# Designing a minibinder against a Pseudomonas DUF4435 protein

The binder covers a surface of helices and loops on a DUF4435 domain-containing protein from Pseudomonas, where arginines and lysines surround hydrophobic side chains. The binder has 91 residues and is strongly acidic. Every structure and binding change here is computed, with nothing measured.

Target: MTFTRTNSGRSNLHAFLGVNVVVYTEGGEFDKEKKQSSCSIDAVFWKGFFSRFLPDLTYEIRPLGSKDNLLPHAQDVASSKISNTIVVMDRDHDHHRRCLIEHPCVIYTFGYSWENDAWRAEAVISKLERISVRGVSAETAEAIRSKCRNFFADFNRLIFVDVLCSLQRVQGIHREKFWGFVDARDLNRVKVKREVFKKLILTIKEGRVKKFKYSGGDRVVAERDCYGKLWAKFLYDVFCNCFREVTGQKNLTRDMADVLVAEHFQYTDLNRDTEIRDYYQAKAHTLAQVLS

Starting binder: MEDIEDDFEDFKDLLDLVPFDSLEELAENQIESIKERYINRGIERYKETGDKEELKEYLEKLDEFLELLEDEFIKRFFEYGENGESEEDEE

This is the structural model for those sequences.
Amino acid sequence: MTFTRTNSGRSNLHAFLGVNVVVYTEGGEFDKEKKQSSCSIDAVFWKGFFSRFLPDLTYEIRPLGSKDNLLPHAQDVASSKISNTIVVMDRDHDHHRRCLIEHPCVIYTFGYSWENDAWRAEAVISKLERISVRGVSAETAEAIRSKCRNFFADFNRLIFVDVLCSLQRVQGIHREKFWGFVDARDLNRVKVKREVFKKLILTIKEGRVKKFKYSGGDRVVAERDCYGKLWAKFLYDVFCNCFREVTGQKNLTRDMADVLVAEHFQYTDLNRDTEIRDYYQAKAHTLAQVLS
Amino acid sequence: MEDIEDDFEDFKDLLDLVPFDSLEELAENQIESIKERYINRGIERYKETGDKEELKEYLEKLDEFLELLEDEFIKRFFEYGENGESEEDEE
């Protein structure tokens, strides 16, 4: 097999770097001339995961840009062609599409992407408390939690359509146009723009030959399956609204807020997000067993 | 106030995307979403106004939605039974 010699080189990269494992992530820009990837926010999130759930593991994270660059490494790990290697990636809708790569050293986010798992009400509340001189009242904290619940309750139907289109490999909602479905003029009453939603449904009905199959085996869950950047944008707007009210200062940029939230995953109180906590704990336990 | 006719129309649009044997699972998912939305908004209105009638109005609208859904599901069940299921036989 031509990969045996190159596979041996990849399996031994950890020893050259002086770590237990090499970890490949999404994100960053691969620079072919430097043979390096830039930093990525995904890598910041996953460092938080390892620090929190596997603090004794030594590793080197290497962002590879797109998921397409990552999938060959995940396949090689799952087939035992390379060892001492972990691949971590965004889930997208892969569990609905039944194309998850199943191996202890191939770890997906719990939700659609790292944004779903890191952008939590408790993370926003914690950051506001750390920045605010006066702190965050119990009423403000509960209002943030309520806005999160209301968002998913109001947007469930849109998220469901997005998953159906993904299952059927039909062009549905463009990612860069997803915010166009959101009426956020009042963050207490965020809703789907009905005119845009009706147009979407009509377009789907006119463009398809038959009804979409939906088995229900992997139930659509709004909080889990929502496009991560849509969710992160909403919660960033909630953060900015509260931050201005509490401090009177200029808001952080979206990019800065993303980095802070990704880094915060190491500390976020997940007692109100037990499914996320239990998922990552189980993945870490299984991974620790394989690496011991 | 929530517009019950709009919400039900949007829900029917979703039901139209899937075959009959998927309707129950879709309905269960969407019913939980609608319940949460109406209850939360009714509670928010009560907290804002101090008027318990605001909450009662939202709960009454939720009951109306559930009745419309039940009628629609029954209608589709009988249509499925009479015509048989075949998405590939449509003109």

Replacements are always in the binder. Each design is compared with the baseline, the best design so far.

## Helix 3 and the interface margins

Problem: What does D to E at position 63 do to the interaction? Binder D63, in helix 3, has no lasting target contact.

Solution: Nothing notable is predicted, and the baseline stays. E63 also makes no lasting contact, so its extra length probably goes unused.

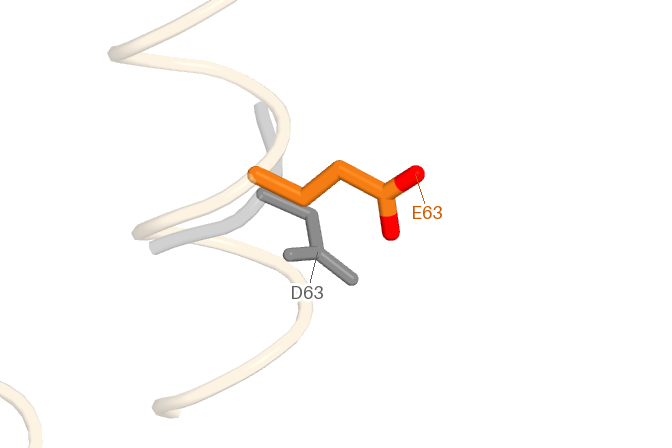
D to E at position 63 has no target residue near enough to draw; close-ups show old side chains gray, new ones orange and target residues blue. Throughout, dashed lines are the polar contacts of just the one model drawn; the description keeps to bonds found in a majority of the models.

Problem: Are P to D at position 19, R to G at position 41 and E to Q at position 44 favourable together? Loop residue P19 grazes target K211, F212 and K213. In helix 2, R41 pairs with target D154 but lies near R189, while E44 hydrogen-bonds to target S146 and N150.

Solution: Yes, predicted binding improves, and all three enter the baseline. D19 forms a backbone hydrogen bond with target F212, while G41 and Q44 make no persistent contact. Replacing proline supplies a backbone NH, and removing arginine may ease repulsion, but their effects are not separated.

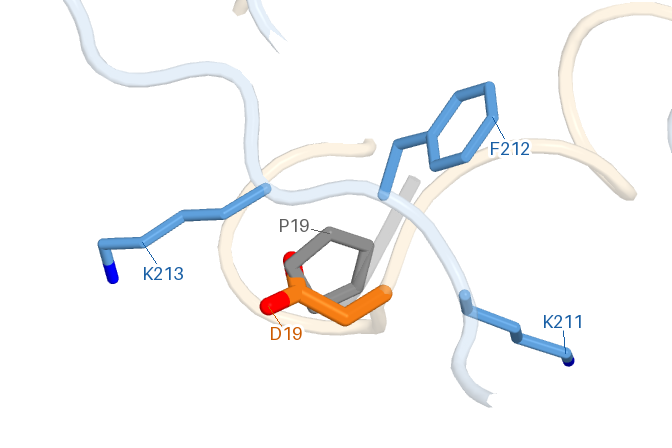
P to D at position 19, with target K211, F212 and K213.

## Helix 1 and its surroundings

Problem: Do E to Y at position 9, L to Q at position 14 and Q to N at position 30 favour binding or disfavour it? In helix 1, E9 brushes target R194 and K198, and L14 rests against R157. Q30, in helix 2, hydrogen-bonds to target N156.

Solution: They strongly disfavour predicted binding and are dropped. Y9 remains peripheral, Q14 lies against target R157 and F197, and N30 loses the hydrogen bond. A polar group beside F197 and a shorter amide are both plausible costs.

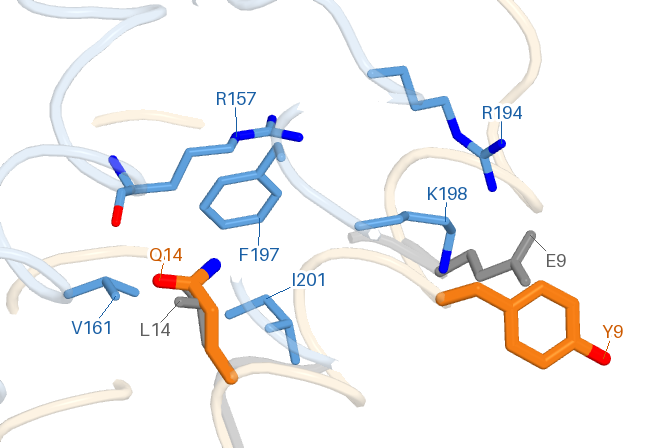
L to Q at position 14 and E to Y at position 9, with target R157, R194, F197 and K198.

Problem: What does D to E at position 6 do? D6, in helix 1, lies against target R194 in a salt bridge.

Solution: The predicted interaction holds, and the baseline stays. E6 keeps both packing and bridge, presumably because the flexible arginine accommodates either acid.

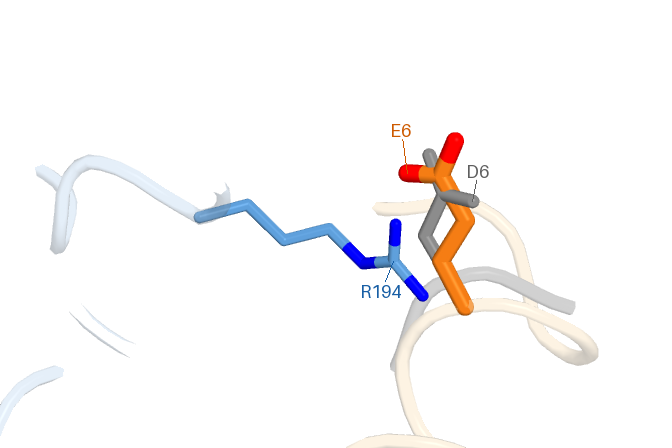
D to E at position 6, with target R194.

Problem: Is L to K at position 14 favourable? The leucine contacts target R157.

Solution: No, it is predicted to be unfavourable and is dropped. K14 lies against target R157 and F160, and binder D10 loses its bridge to R194. Although binder D6 and D7 gain bridges to R157, a positive charge probably fits poorly between an arginine and an aromatic ring.

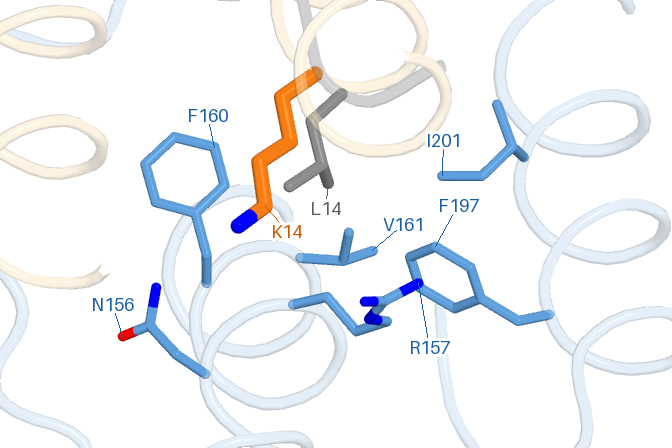
L to K at position 14, with target residues including R157, F160 and F197.

## Along both interface helices

Problem: Does E to I at position 36 favour binding or disfavour it? E36, in helix 2, has no stable target contact in the baseline.

Solution: It favours predicted binding and joins the baseline. I36 packs against target A153, binder D19 gains contact with K213, and binder N29 hydrogen-bonds to N156. A hydrocarbon side chain likely covers alanine's methyl group better than a carboxylate does.

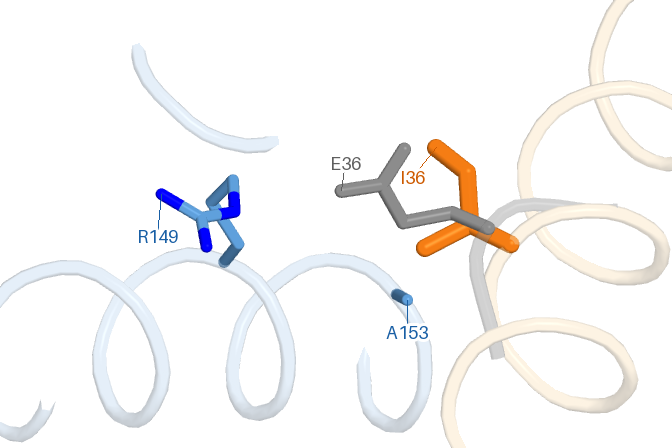
E to I at position 36, with target R149 and A153.

Problem: What does S in place of D at position 6 do? D6 still forms its salt bridge with target R194.

Solution: Little changes in predicted binding, so D6 stays. S6 touches R194 without the bridge, suggesting that this charge pair adds little, perhaps because water competes for it.

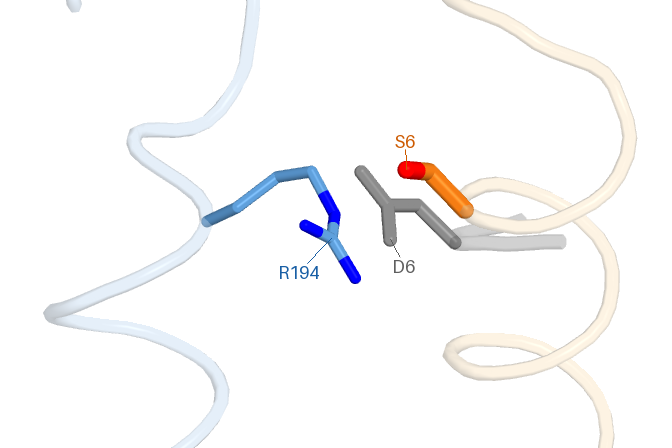
D to S at position 6, with target R194.

Problem: Is L to I at position 17 a favourable replacement? L17, in helix 1, nestles against target L164, I201, I204 and K205, with backbone hydrogen bonds to R208 and F212.

Solution: It is neutral in the prediction, and L17 stays. I17 loses the L164 and R208 contacts but keeps the rest and adds packing against F212. This hydrophobic patch apparently accepts either shape.

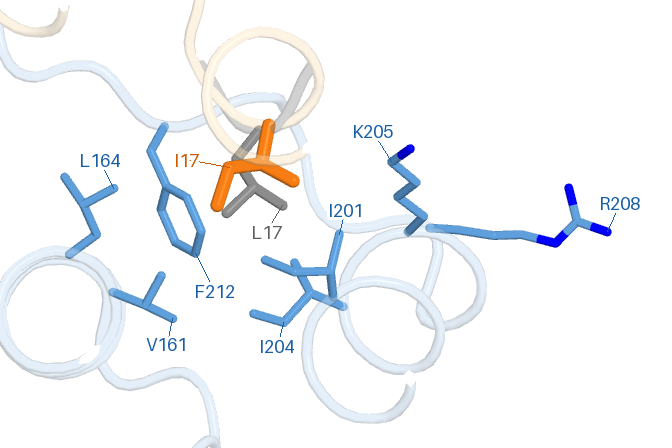
L to I at position 17, with target residues including L164, I201, I204 and F212.

Problem: Does M to F at position 1 favour binding or disfavour it? M1, at the binder's tip, only skims target R189 and K191.

Solution: It disfavours predicted binding and is dropped. F1 finds no lasting partner. Farther away, binder I36 leaves A153 and binder E25 loses its hydrogen bond to G216, but the local contacts do not explain why.

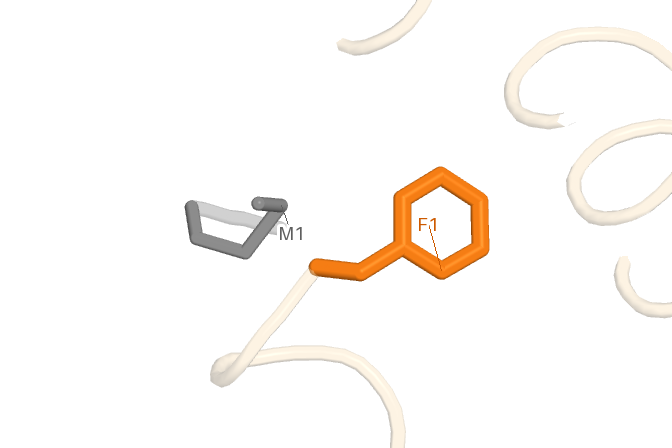
M to F at position 1, with the old binder laid onto the new pose and no target residue near enough to draw.

Problem: What does D to E at position 6 do now that the baseline carries I36? D6 packs and pairs with target R194.

Solution: Again the predicted interaction holds, and D6 stays. E6 makes the same contacts, so side-chain length seems unimportant here.

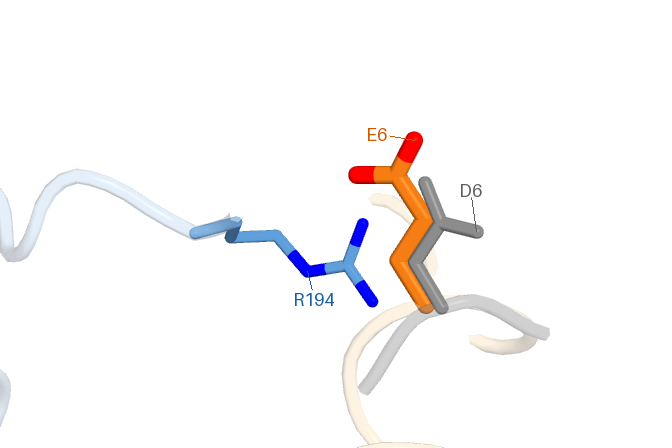
D to E at position 6, beside target R194.

## The middle of helix 2

Problem: Is L to F at position 26 favourable? L26 sits against target F160.

Solution: Yes, it is predicted to be favourable and is carried forward. F26 contacts both F160 and Y214, likely because its broad ring spans these target aromatics. Binder E2, D7 and D10 also gain salt bridges, while binder L17 loses contact with I201 and R208.

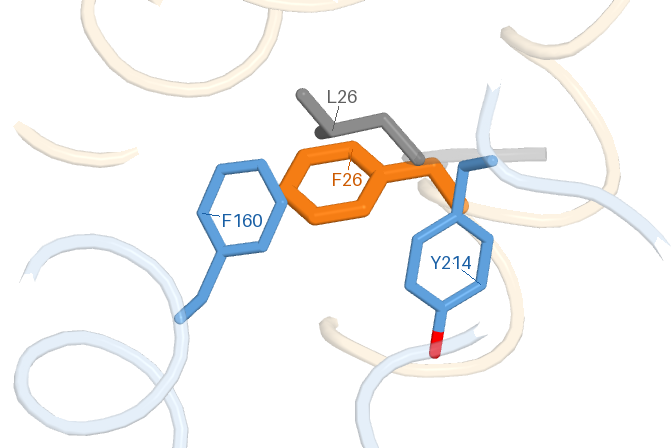
L to F at position 26, with target F160 and Y214.

Problem: Does S to G at position 33 favour binding or disfavour it? S33 rests on target A153 and hydrogen-bonds to N156.

Solution: It disfavours predicted binding, so S33 stays. G33 scarcely reaches A153 and loses the hydrogen bond. Removing the hydroxyl probably matters, and glycine may also destabilise the helix.

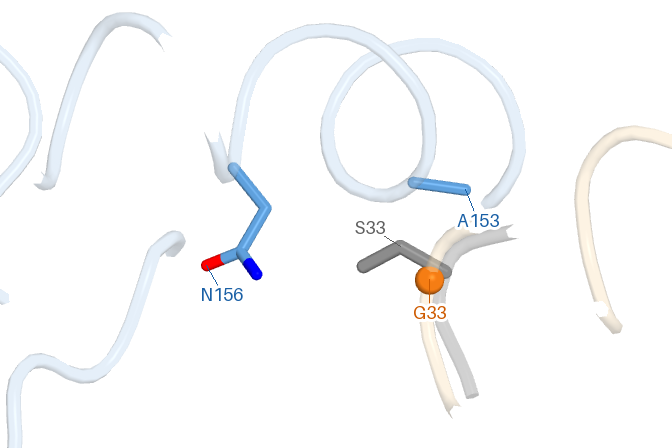
S to G at position 33, with target A153 and N156.

## Charged and polar positions across the interface

Problem: What do D to P at position 6, E to Q at position 9 and R to I at position 37 do together? D6 pairs with target R194, and E9 grazes R194 and K198. R37, in helix 2, covers target A153 and bridges to D154, close to R157.

Solution: They loosen the predicted interaction and are dropped. P6 moves against R157, Q9 has no regular contact, and I37 keeps the packing without the bridge. Serine was tolerated at position 6, so proline distorting helix 1 or the lost D154 bridge seems a likelier cause than the missing acid.

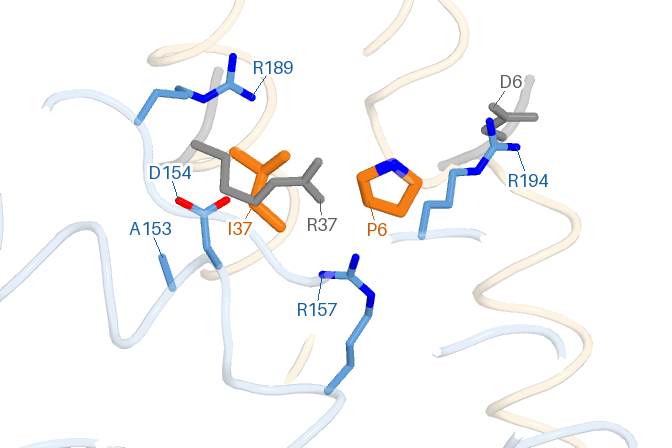
R to I at position 37 and D to P at position 6, with target A153, D154, R157 and R194.

Problem: Are D to E at position 7, D to E at position 16 and Q to N at position 30 favourable together? In helix 1, D7 pairs with target R157, while D16 pairs with K205 and makes a backbone hydrogen bond to K211. Q30 now only brushes target N156 and R157.

Solution: No, predicted binding is far worse, and the baseline stays. E7 loses its bridge, E16 keeps K205 but swaps K211 for R208, and N30 hydrogen-bonds to N156. Binder L17 and V18 leave F160, which may be costly. N30 appears in both large declines, but never alone, so its role is uncertain.

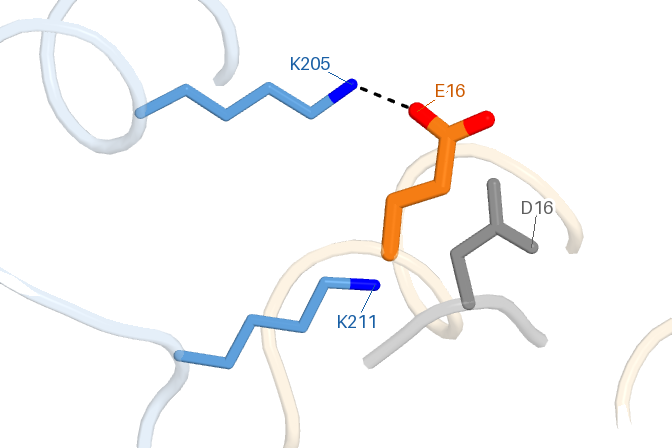
D to E at position 16, with target K205 and K211.

Problem: Do D to E at position 10, F to L at position 20 and E to D at position 25 favour binding or disfavour it? D10, in helix 1, touches target F197 and bridges to R194 and K198. In helix 2, F20 has no lasting target contact, while E25 lies against target Y214 and pairs with R219.

Solution: They disfavour predicted binding and are dropped. E10 trades K198 for R157, L20 remains out of contact, and D25 exchanges the R219 bridge for a hydrogen bond to G216's backbone. The shorter acid may fall short of R219, or F20 may support the binder's fold.

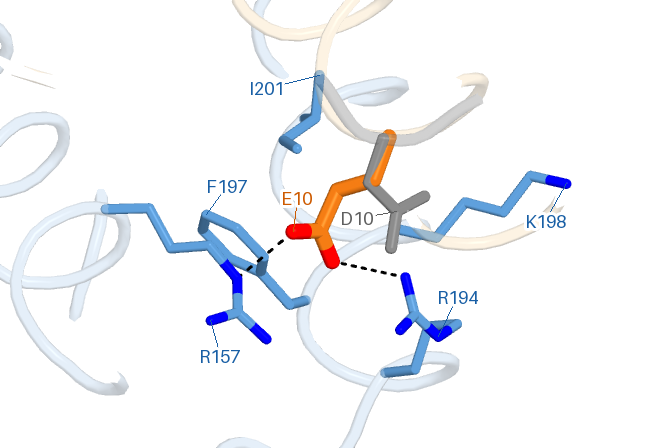
D to E at position 10, with target residues including R157, R194, F197 and K198.

Problem: What does D to E at position 10 do alone? D10 contacts target R194, F197 and K198.

Solution: The predicted interaction holds, and D10 stays. E10 bridges to R157 and R194 and still touches F197, apparently an even trade. The previous design's decline therefore probably involves position 20, position 25 or both.

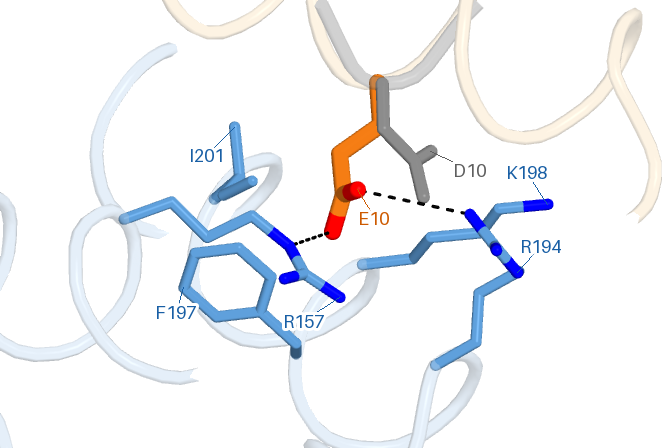
D to E at position 10 alone, with target R157, R194, F197 and K198 among the residues drawn.

## What this surface wants

The best design carries D19, F26, I36, G41 and Q44. Its predicted binding is far better than the starting binder's, and its modelled interface is confident.

Final binder: MEDIEDDFEDFKDLLDLVDFDSLEEFAENQIESIKIRYINGGIQRYKETGDKEELKEYLEKLDEFLELLEDEFIKRFFEYGENGESEEDEE

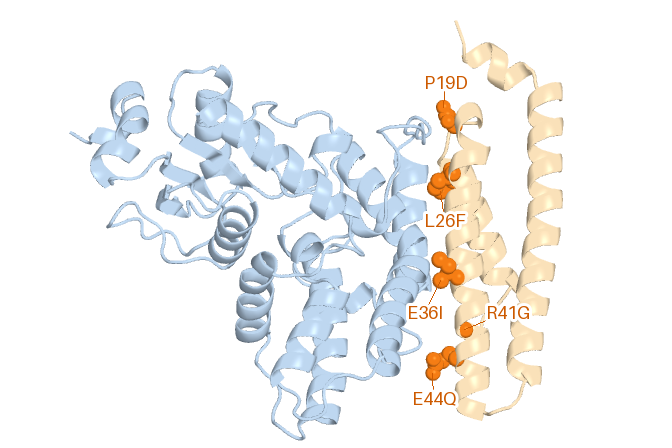
The final complex, with the target pale blue, the binder pale orange and side chains that differ from the start as orange spheres.

The predictions favour hydrophobic binder side chains over the target's nonpolar patches: F26 against F160 and Y214, I36 against A153, L14 against F160 and F197, and leucine or isoleucine at position 17 near I204. They also favour serine at position 33, hydrogen-bonded to target N156.

Around these, binder acids at positions 7, 10, 13, 16 and 25 meet target arginines and lysines, R37 pairs with target D154, and the backbone at position 19 bonds to target F212. Position 10 accepts either acid, and position 6 even accepts serine.

The predictions argue against lysine at position 14, glycine at position 33 and phenylalanine at position 1. Asparagine at position 30, proline at position 6, isoleucine at position 37 and shortening the acid at position 25 deserve caution, though each appears only alongside other replacements.